The target is coenzyme PQQ synthesis protein D, from the Terrabacteria group.

Target sequence: MKIKIKEGFLLRKVAGDHVVVPVGEAGKVFHGMIRLNDTGAFLWEQCRKETTKEQVLQAMAEKYEVDESVAADDLDRFLQQLRNAEILEETNE

Starting minibinder sequence: MSLIEKIIEVLKKFLKKKKLKALEETVIKYNDDEEEVEYDEPDGAYIIFLVEDEDGKKFYVGFLIEFEDEGGEQKVKKITMPTRYRKFGN

Co-folded model of the target and the binder:
Amino acid sequence: MKIKIKEGFLLRKVAGDHVVVPVGEAGKVFHGMIRLNDTGAFLWEQCRKETTKEQVLQAMAEKYEVDESVAADDLDRFLQQLRNAEILEETNE
Amino acid sequence: MSLIEKIIEVLKKFLKKKKLKALEETVIKYNDDEEEVEYDEPDGAYIIFLVEDEDGKKFYVGFLIEFEDEGGEQKVKKITMPTRYRKFGN
């Protein structure tokens, strides 16, 4: 399964935090801003372009010294937040 | 003073009337291709303030600025204030 964040979001560091804002067409339907911690910003960048959960987990393992099960749980929670916000594209096959 | 700088001053006055002290502002300018740009006449902008309320609580308030071109002059079409933000990640 391939995953990707929908087009129309910009990530910028603001006053020491990471903030995502909708622009263009996304700004017409998504009302709000997304605040991310450092891990969330990393995961956001991994999902900006089409990828897989397995590729993101590999990137997490290369960047962090964490147990694989903890990384997988963190990623699942992040992906569910994207699904709940309706900004995650998931392509079968 | 650029149009965006004038908008910032107006928004600071609006925030002050809401008893919010603007500590910092950040401007994200973008073009119609949804790319961040550095020039003064973007297609749109987000202006994000770090504010502090009367209790000392700090949070962000953002404003989406839509521009239009009228006779070769950039003007504000619409300013939208997002009603909420979401926290993602751990």
């Amino acid at each position: 399964m391939k995953i990707k964040i929908k087009e129309g979001f910009l990530l910028r560091k603001v006053a020491g935090d990471h903030v995502v804002v909708p622009v263009g067409e996304a700004g017409k339907v998504f009302h709000g801003m997304i605040r991310l911690n450092d891990t969330g910003a990393f995961l956001w960048e991994q999902c900006r372009k089409e990828t897989t959960k397995e590729q993101v987990l590999q990137a997490m393992a290369e960047k962090y010294e964490v147990d694989e099960s903890v990384a997988a749980d963190d990623l699942d929670r992040f992906l569910q937040q994207l699904r709940n916000a309706e900004i995650l594209e998931e392509t079968n096959e | 003073m650029s149009l965006i700088e004038k908008i910032i001053e107006v928004l600071k006055k609006f925030l002050k009337k809401k008893k919010l002290k603007a500590l910092e502002e950040t401007v994200i300018k973008y073009n119609d291709d949804e790319e961040e740009v550095e020039y003064d006449e973007p297609d749109g902008a987000y202006i994000i303030f770090l504010v502090e309320d009367e209790d000392g609580k700090k949070f962000y308030v953002g404003f989406l600025i839509e521009f239009e071109d009228e006779g070769g002059e950039q003007k504000v079409k619409k300013i939208t204030m997002p009603t909420r933000y979401r926290k993602f990640g751990n």

Every structure and every effect on binding described here was computed rather than measured.

## Round 1: K87D

For K87D, the model expected binding to rise. On the binder's fifth strand, K87 had only grazed the target's R35 and Q81. Aspartate formed a salt bridge with R35, and its backbone hydrogen-bonded to Q81. Placing a negative charge beside the arginine plausibly explained the gain, and K87D was carried forward.

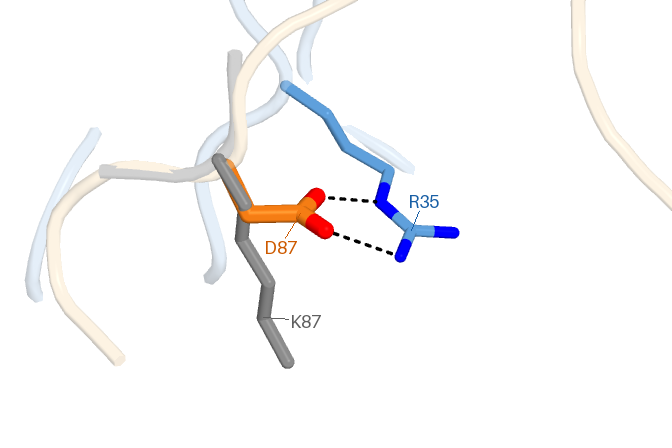
K87D beside the target's R35, with the old side chain in gray, the new one in orange and the target in blue. Here and below, any dashes link polar atoms that lie close in one sampled model; the discussion ignores those that don't recur across predictions.

## Round 2: Y85L/D87Y

The Y85L/D87Y variant was predicted to keep the affinity of the best design so far. Leucine, also on the fifth strand, retained packing against the target's M33 and R35 and added I34, while tyrosine at 87 gave up the salt bridge. A gain may have offset a loss, but neither mutation was tested alone. Neither was kept.

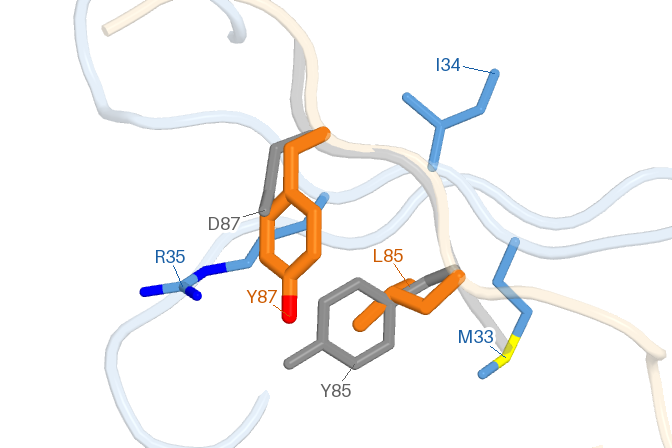
Y85L/D87Y with the target's M33, I34 and R35.

## Round 3: E34L/G89L

Relative to the best design so far, E34L/G89L was modelled as binding about the same. In the binder's loops, L34 traded the target's V23, G24 and E25 for L10, and L89 reached its T39, R77 and F78. The salt bridge to the target's R12 passed from the binder's E36 to D33. With no net benefit, the pair was set aside.

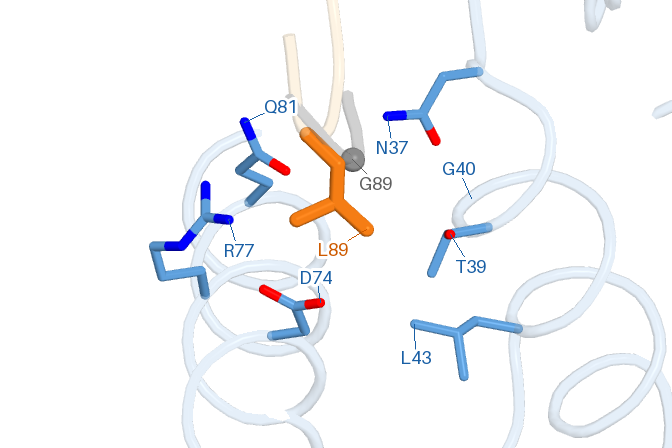
G89L among target residues including N37, T39, R77 and Q81.

## Round 4: E34G

E34G left the binder's predicted hold on the target about as it was. Glycine lost the packing against the target's V23 and G24 and a hydrogen bond to the E25 backbone, suggesting that these loop contacts contributed little. The glutamate stayed.

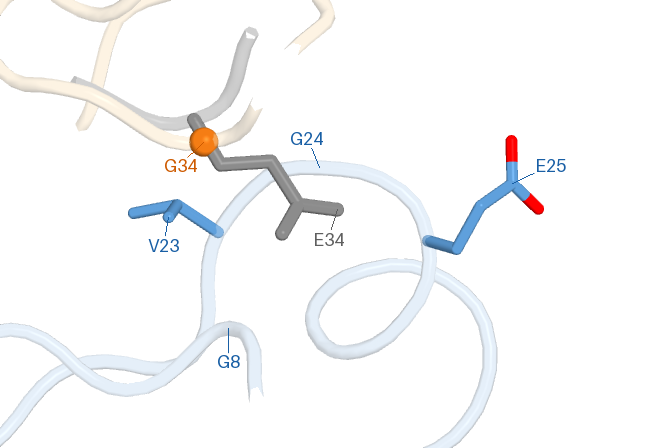
E34G near the target's G8, V23, G24 and E25.

## Round 5: Y46W/R86F

What Y46W/R86F produced in the prediction was tighter binding. On the second strand, tryptophan preserved the tyrosine's contacts with the target's V21 and P22, though not V23. On the fifth, phenylalanine maintained backbone pairing with the target's M33 and R35 and extended its packing from F30 to I34 and A85. Both patches are hydrophobic and may suit these aromatic rings, but the credit could not be divided. Both mutations were carried forward.

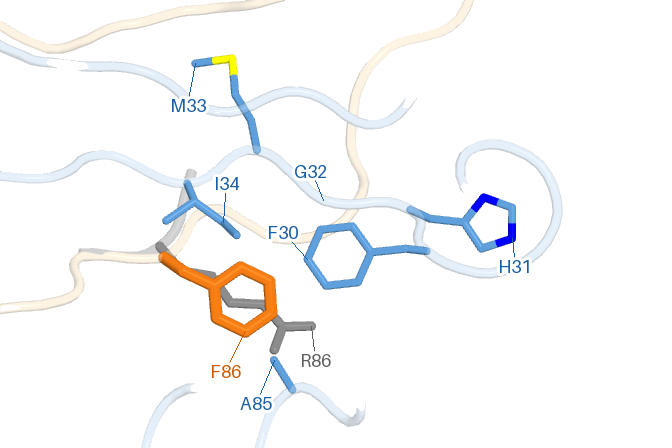
R86F with the target's F30 through I34, and A85.

## Round 6: E36W

With E36W, the model expected binding to fall. This loop glutamate had formed a salt bridge with the target's R12, whereas tryptophan lay against V23. The backbone of the binder's V27 also lost its hydrogen bond to R12. Releasing that arginine probably cost more than the new packing returned, and E36 was retained.

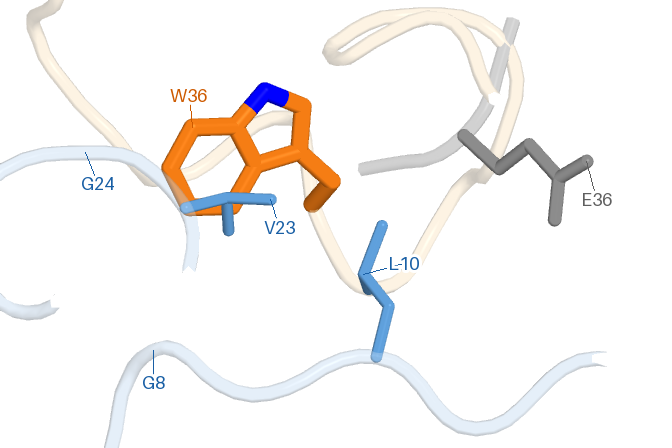
E36W near the target's G8, L10, V23 and G24, with the old binder overlaid on the new pose.

## Round 7: P82I

The P82I variant was predicted to gain affinity. The fourth-strand residue's own contacts did not explain this: proline had touched the target's G32 and M33, and isoleucine touched only G32. Elsewhere, hydrogen bonds to the target's H31 disappeared, while the binder's I28, W46 and I48 gained packing against V21, M33 and V14, respectively. Isoleucine suits a strand better than proline does, so the sheet may have settled more favorably. P82I was adopted.

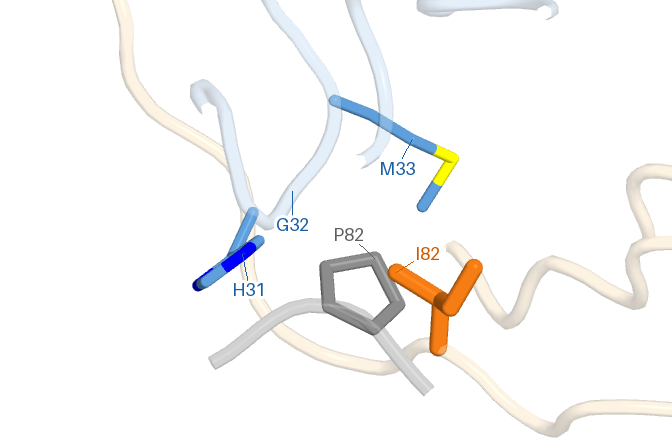
P82I beside the target's H31, G32 and M33.

## Round 8: G89N

Compared with the best design so far, G89N was computed to bind worse. The loop glycine's backbone had hydrogen-bonded to the target's N37 and Q81. Asparagine contacted L36 and N37, but binder positions 87 and 89 both lost their bonds to Q81, while F88 gained one. That rearrangement may have been unfavorable, and glycine remained.

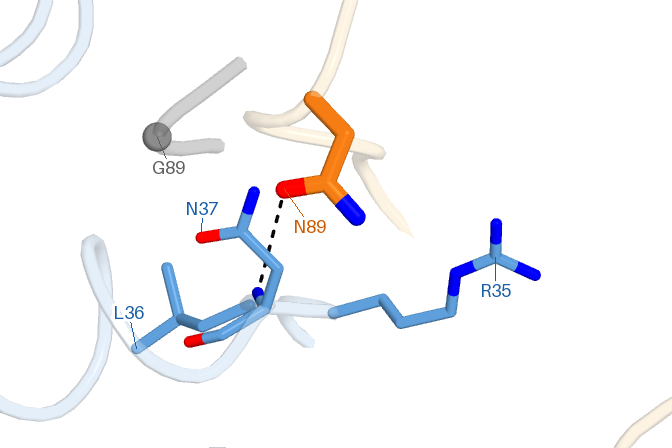
G89N with the target's R35, L36 and N37, the old binder superimposed on the new pose.

## Round 9: N90G

N90G left the modelled grip on the target essentially unchanged. At the binder's C terminus, both asparagine and glycine merely brushed the target, so there was apparently little to lose or gain. The mutation was not kept.

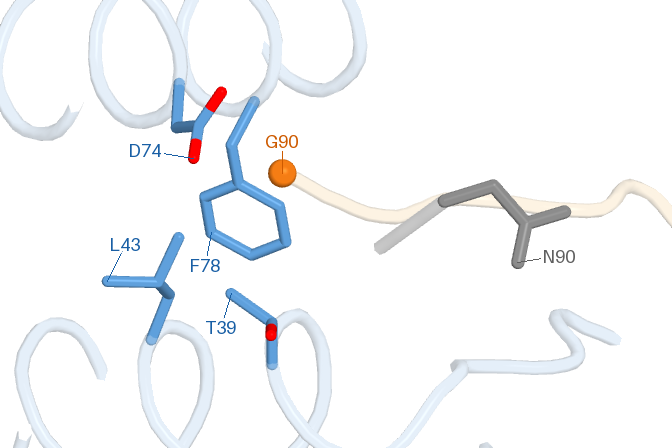
N90G near the target's T39, L43, D74 and F78, with the old binder overlaid on the new pose.

## Round 10: Y85M

Y85M produced tighter predicted binding. Tyrosine had rested against the target's M33 and R35, and methionine added I34. A flexible hydrophobic chain may fit this strand better than a rigid ring. Leucine had made the same contacts in round 2, where D87Y could have masked a benefit. Y85M joined the best design so far.

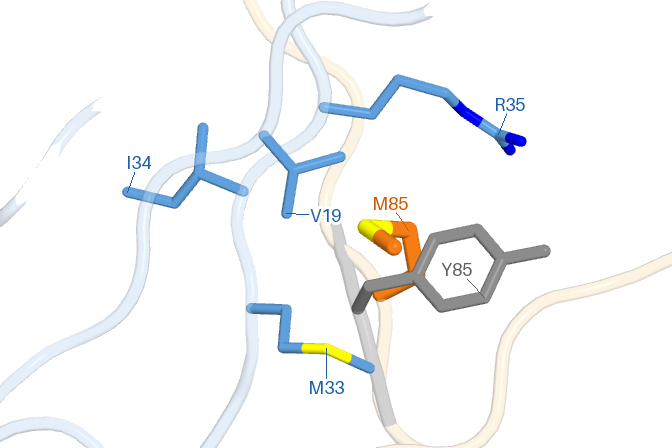
Y85M with the target's V19, M33, I34 and R35.

## Round 11: F88I

For F88I, the model expected binding to hold. On the fifth strand, isoleucine preserved backbone pairing with the target's R35 and packing against I34, L36, F78, Q81 and L82, losing A85. This largely hydrophobic pocket seemed not to require an aromatic ring, but F88 stayed.

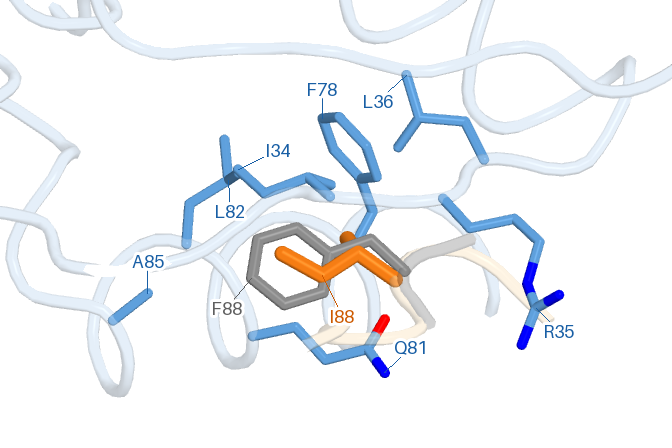
F88I among target residues including I34, L36, F78 and L82.

## Round 12: G89N

The G89N variant, now built on the design carrying M85, was predicted to keep about the same affinity. Asparagine again contacted the target's N37, and binder positions 87 and 89 again lost their bonds to Q81. The contacts did not explain the milder outcome than in round 8, so those bonds should not be read as essential. Glycine was retained.

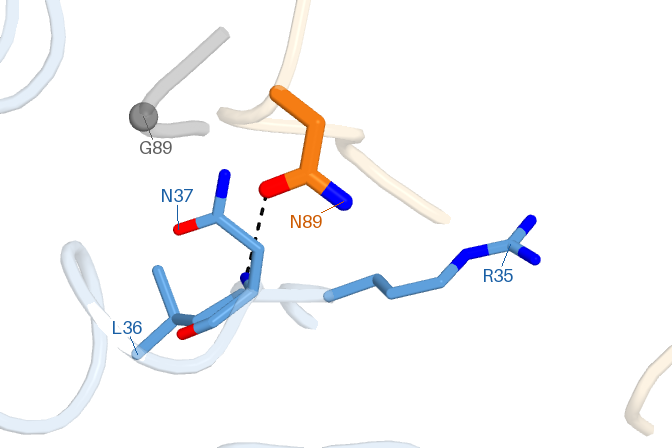
G89N beside the target's R35, L36 and N37, with the old binder overlaid on the new pose.

## Round 13: I28Y/Y60R

Relative to the best design so far, I28Y/Y60R was predicted to bind far worse. On the first strand, tyrosine kept the contact with the target's R12 and added L10, V19 and V21. On the third, arginine formed a salt bridge with the target's D17, but lost packing against V14 and A15 and approached the positively charged R35. The binder's E24, I48 and L50 also lost contact with the V14 and A15 patch. Repulsion and lost packing were plausible causes, although neither mutation was isolated. Both were discarded.

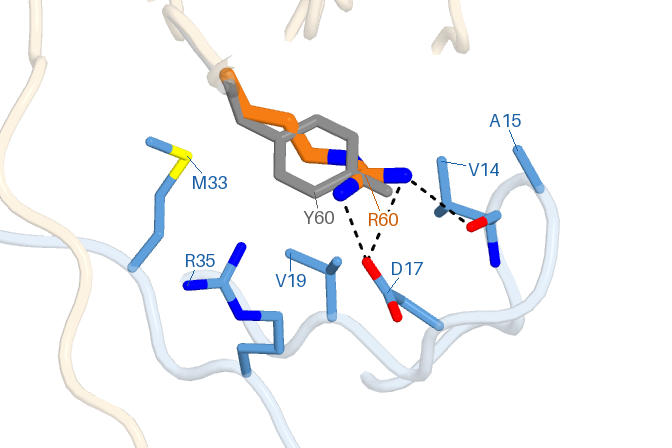
Y60R among target residues including V14, A15, D17 and R35.

## Round 14: D87E/F88I

D87E/F88I left the computed hold on the target much as it was. Glutamate reproduced aspartate's salt bridge with the target's R35, and isoleucine occupied the pocket as in round 11. Preserving charge and hydrophobicity seemed sufficient, but the pair was not adopted.

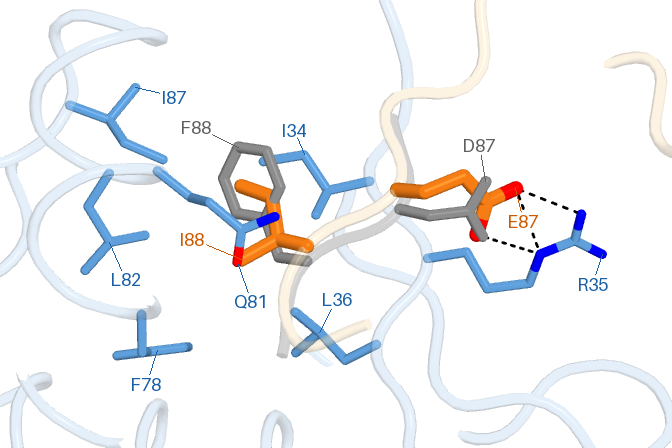
D87E/F88I with target residues including I34, R35, L36 and Q81.

## Round 15: M85D

What M85D produced in the model was weaker binding. Aspartate gained a salt bridge with the target's R35 but lost the packing against I34. Since the binder's D87 already paired with that arginine, another acid probably added little while placing a charge on a hydrophobic surface. Methionine stayed.

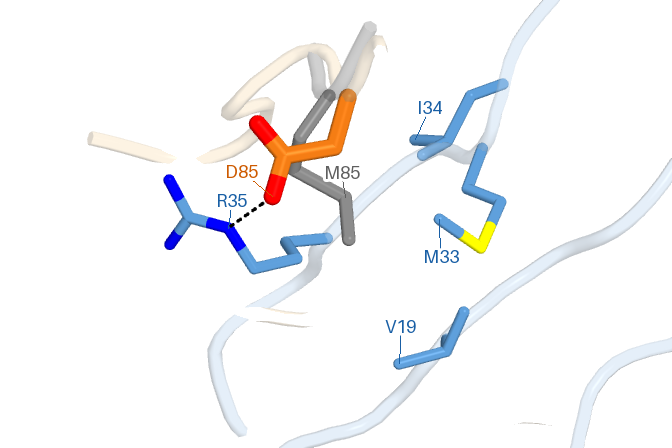
M85D with the target's V19, M33, I34 and R35.

## Round 16: F86I

For F86I, binding was expected to hold steady. By this stage phenylalanine packed only against the target's F30. Isoleucine did likewise and kept the backbone pairing with M33 and R35, suggesting that either hydrophobic side chain could serve. F86 was retained.

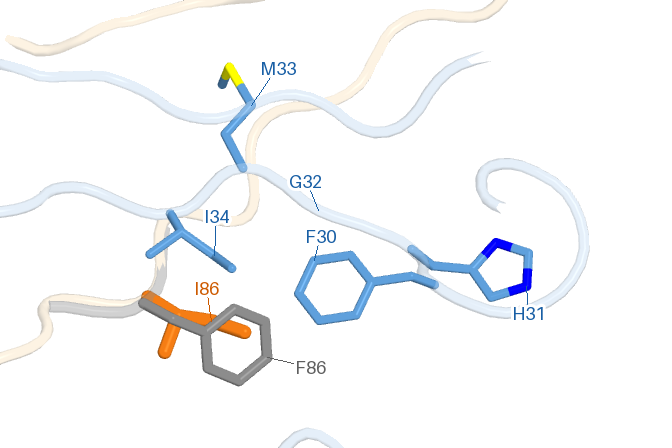
F86I beside the target's F30 through I34.

## The best design

The best design overall carried Y46W/P82I/Y85M/R86F/K87D. It was predicted to bind far better than the starting design, with a confidently modelled interface.

Final sequence: MSLIEKIIEVLKKFLKKKKLKALEETVIKYNDDEEEVEYDEPDGAWIIFLVEDEDGKKFYVGFLIEFEDEGGEQKVKKITMITRMFDFGN

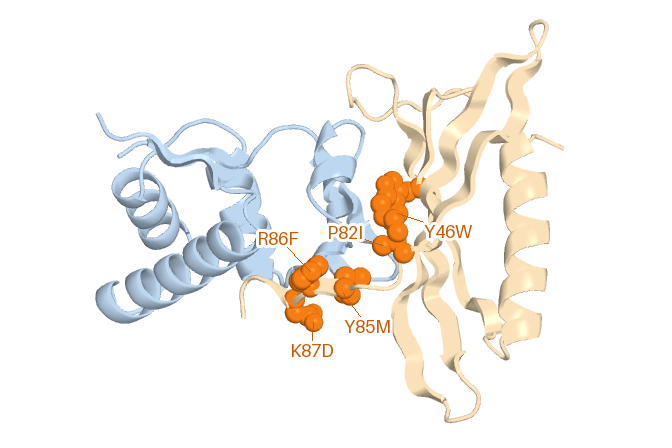
The whole final complex, with the target in pale blue, the binder in pale orange and the side chains that differ from the start as orange spheres.

## What this target wants

The predictions favored a binder strand whose backbone, at positions 84, 86 and 88, paired with the target's M33 and R35. Along it, they favored methionine at 85, either acid at 87 facing the target's R35, and phenylalanine or isoleucine at 86 and 88. Isoleucine was preferred to proline at nearby position 82.

Across the rest of the binder, the favored arrangement placed an aromatic residue at 46 against the target's V21 and P22, tyrosine at 60 over V14, A15 and D17, and glutamate at 36 beside R12. Binder positions 34 and 90 tolerated the changes tried.

The predictions argued against aspartate at 85, tryptophan at 36 and especially I28Y/Y60R, while asparagine at 89 was neutral at best. New salt bridges did not improve predicted binding when they came at the expense of hydrophobic packing.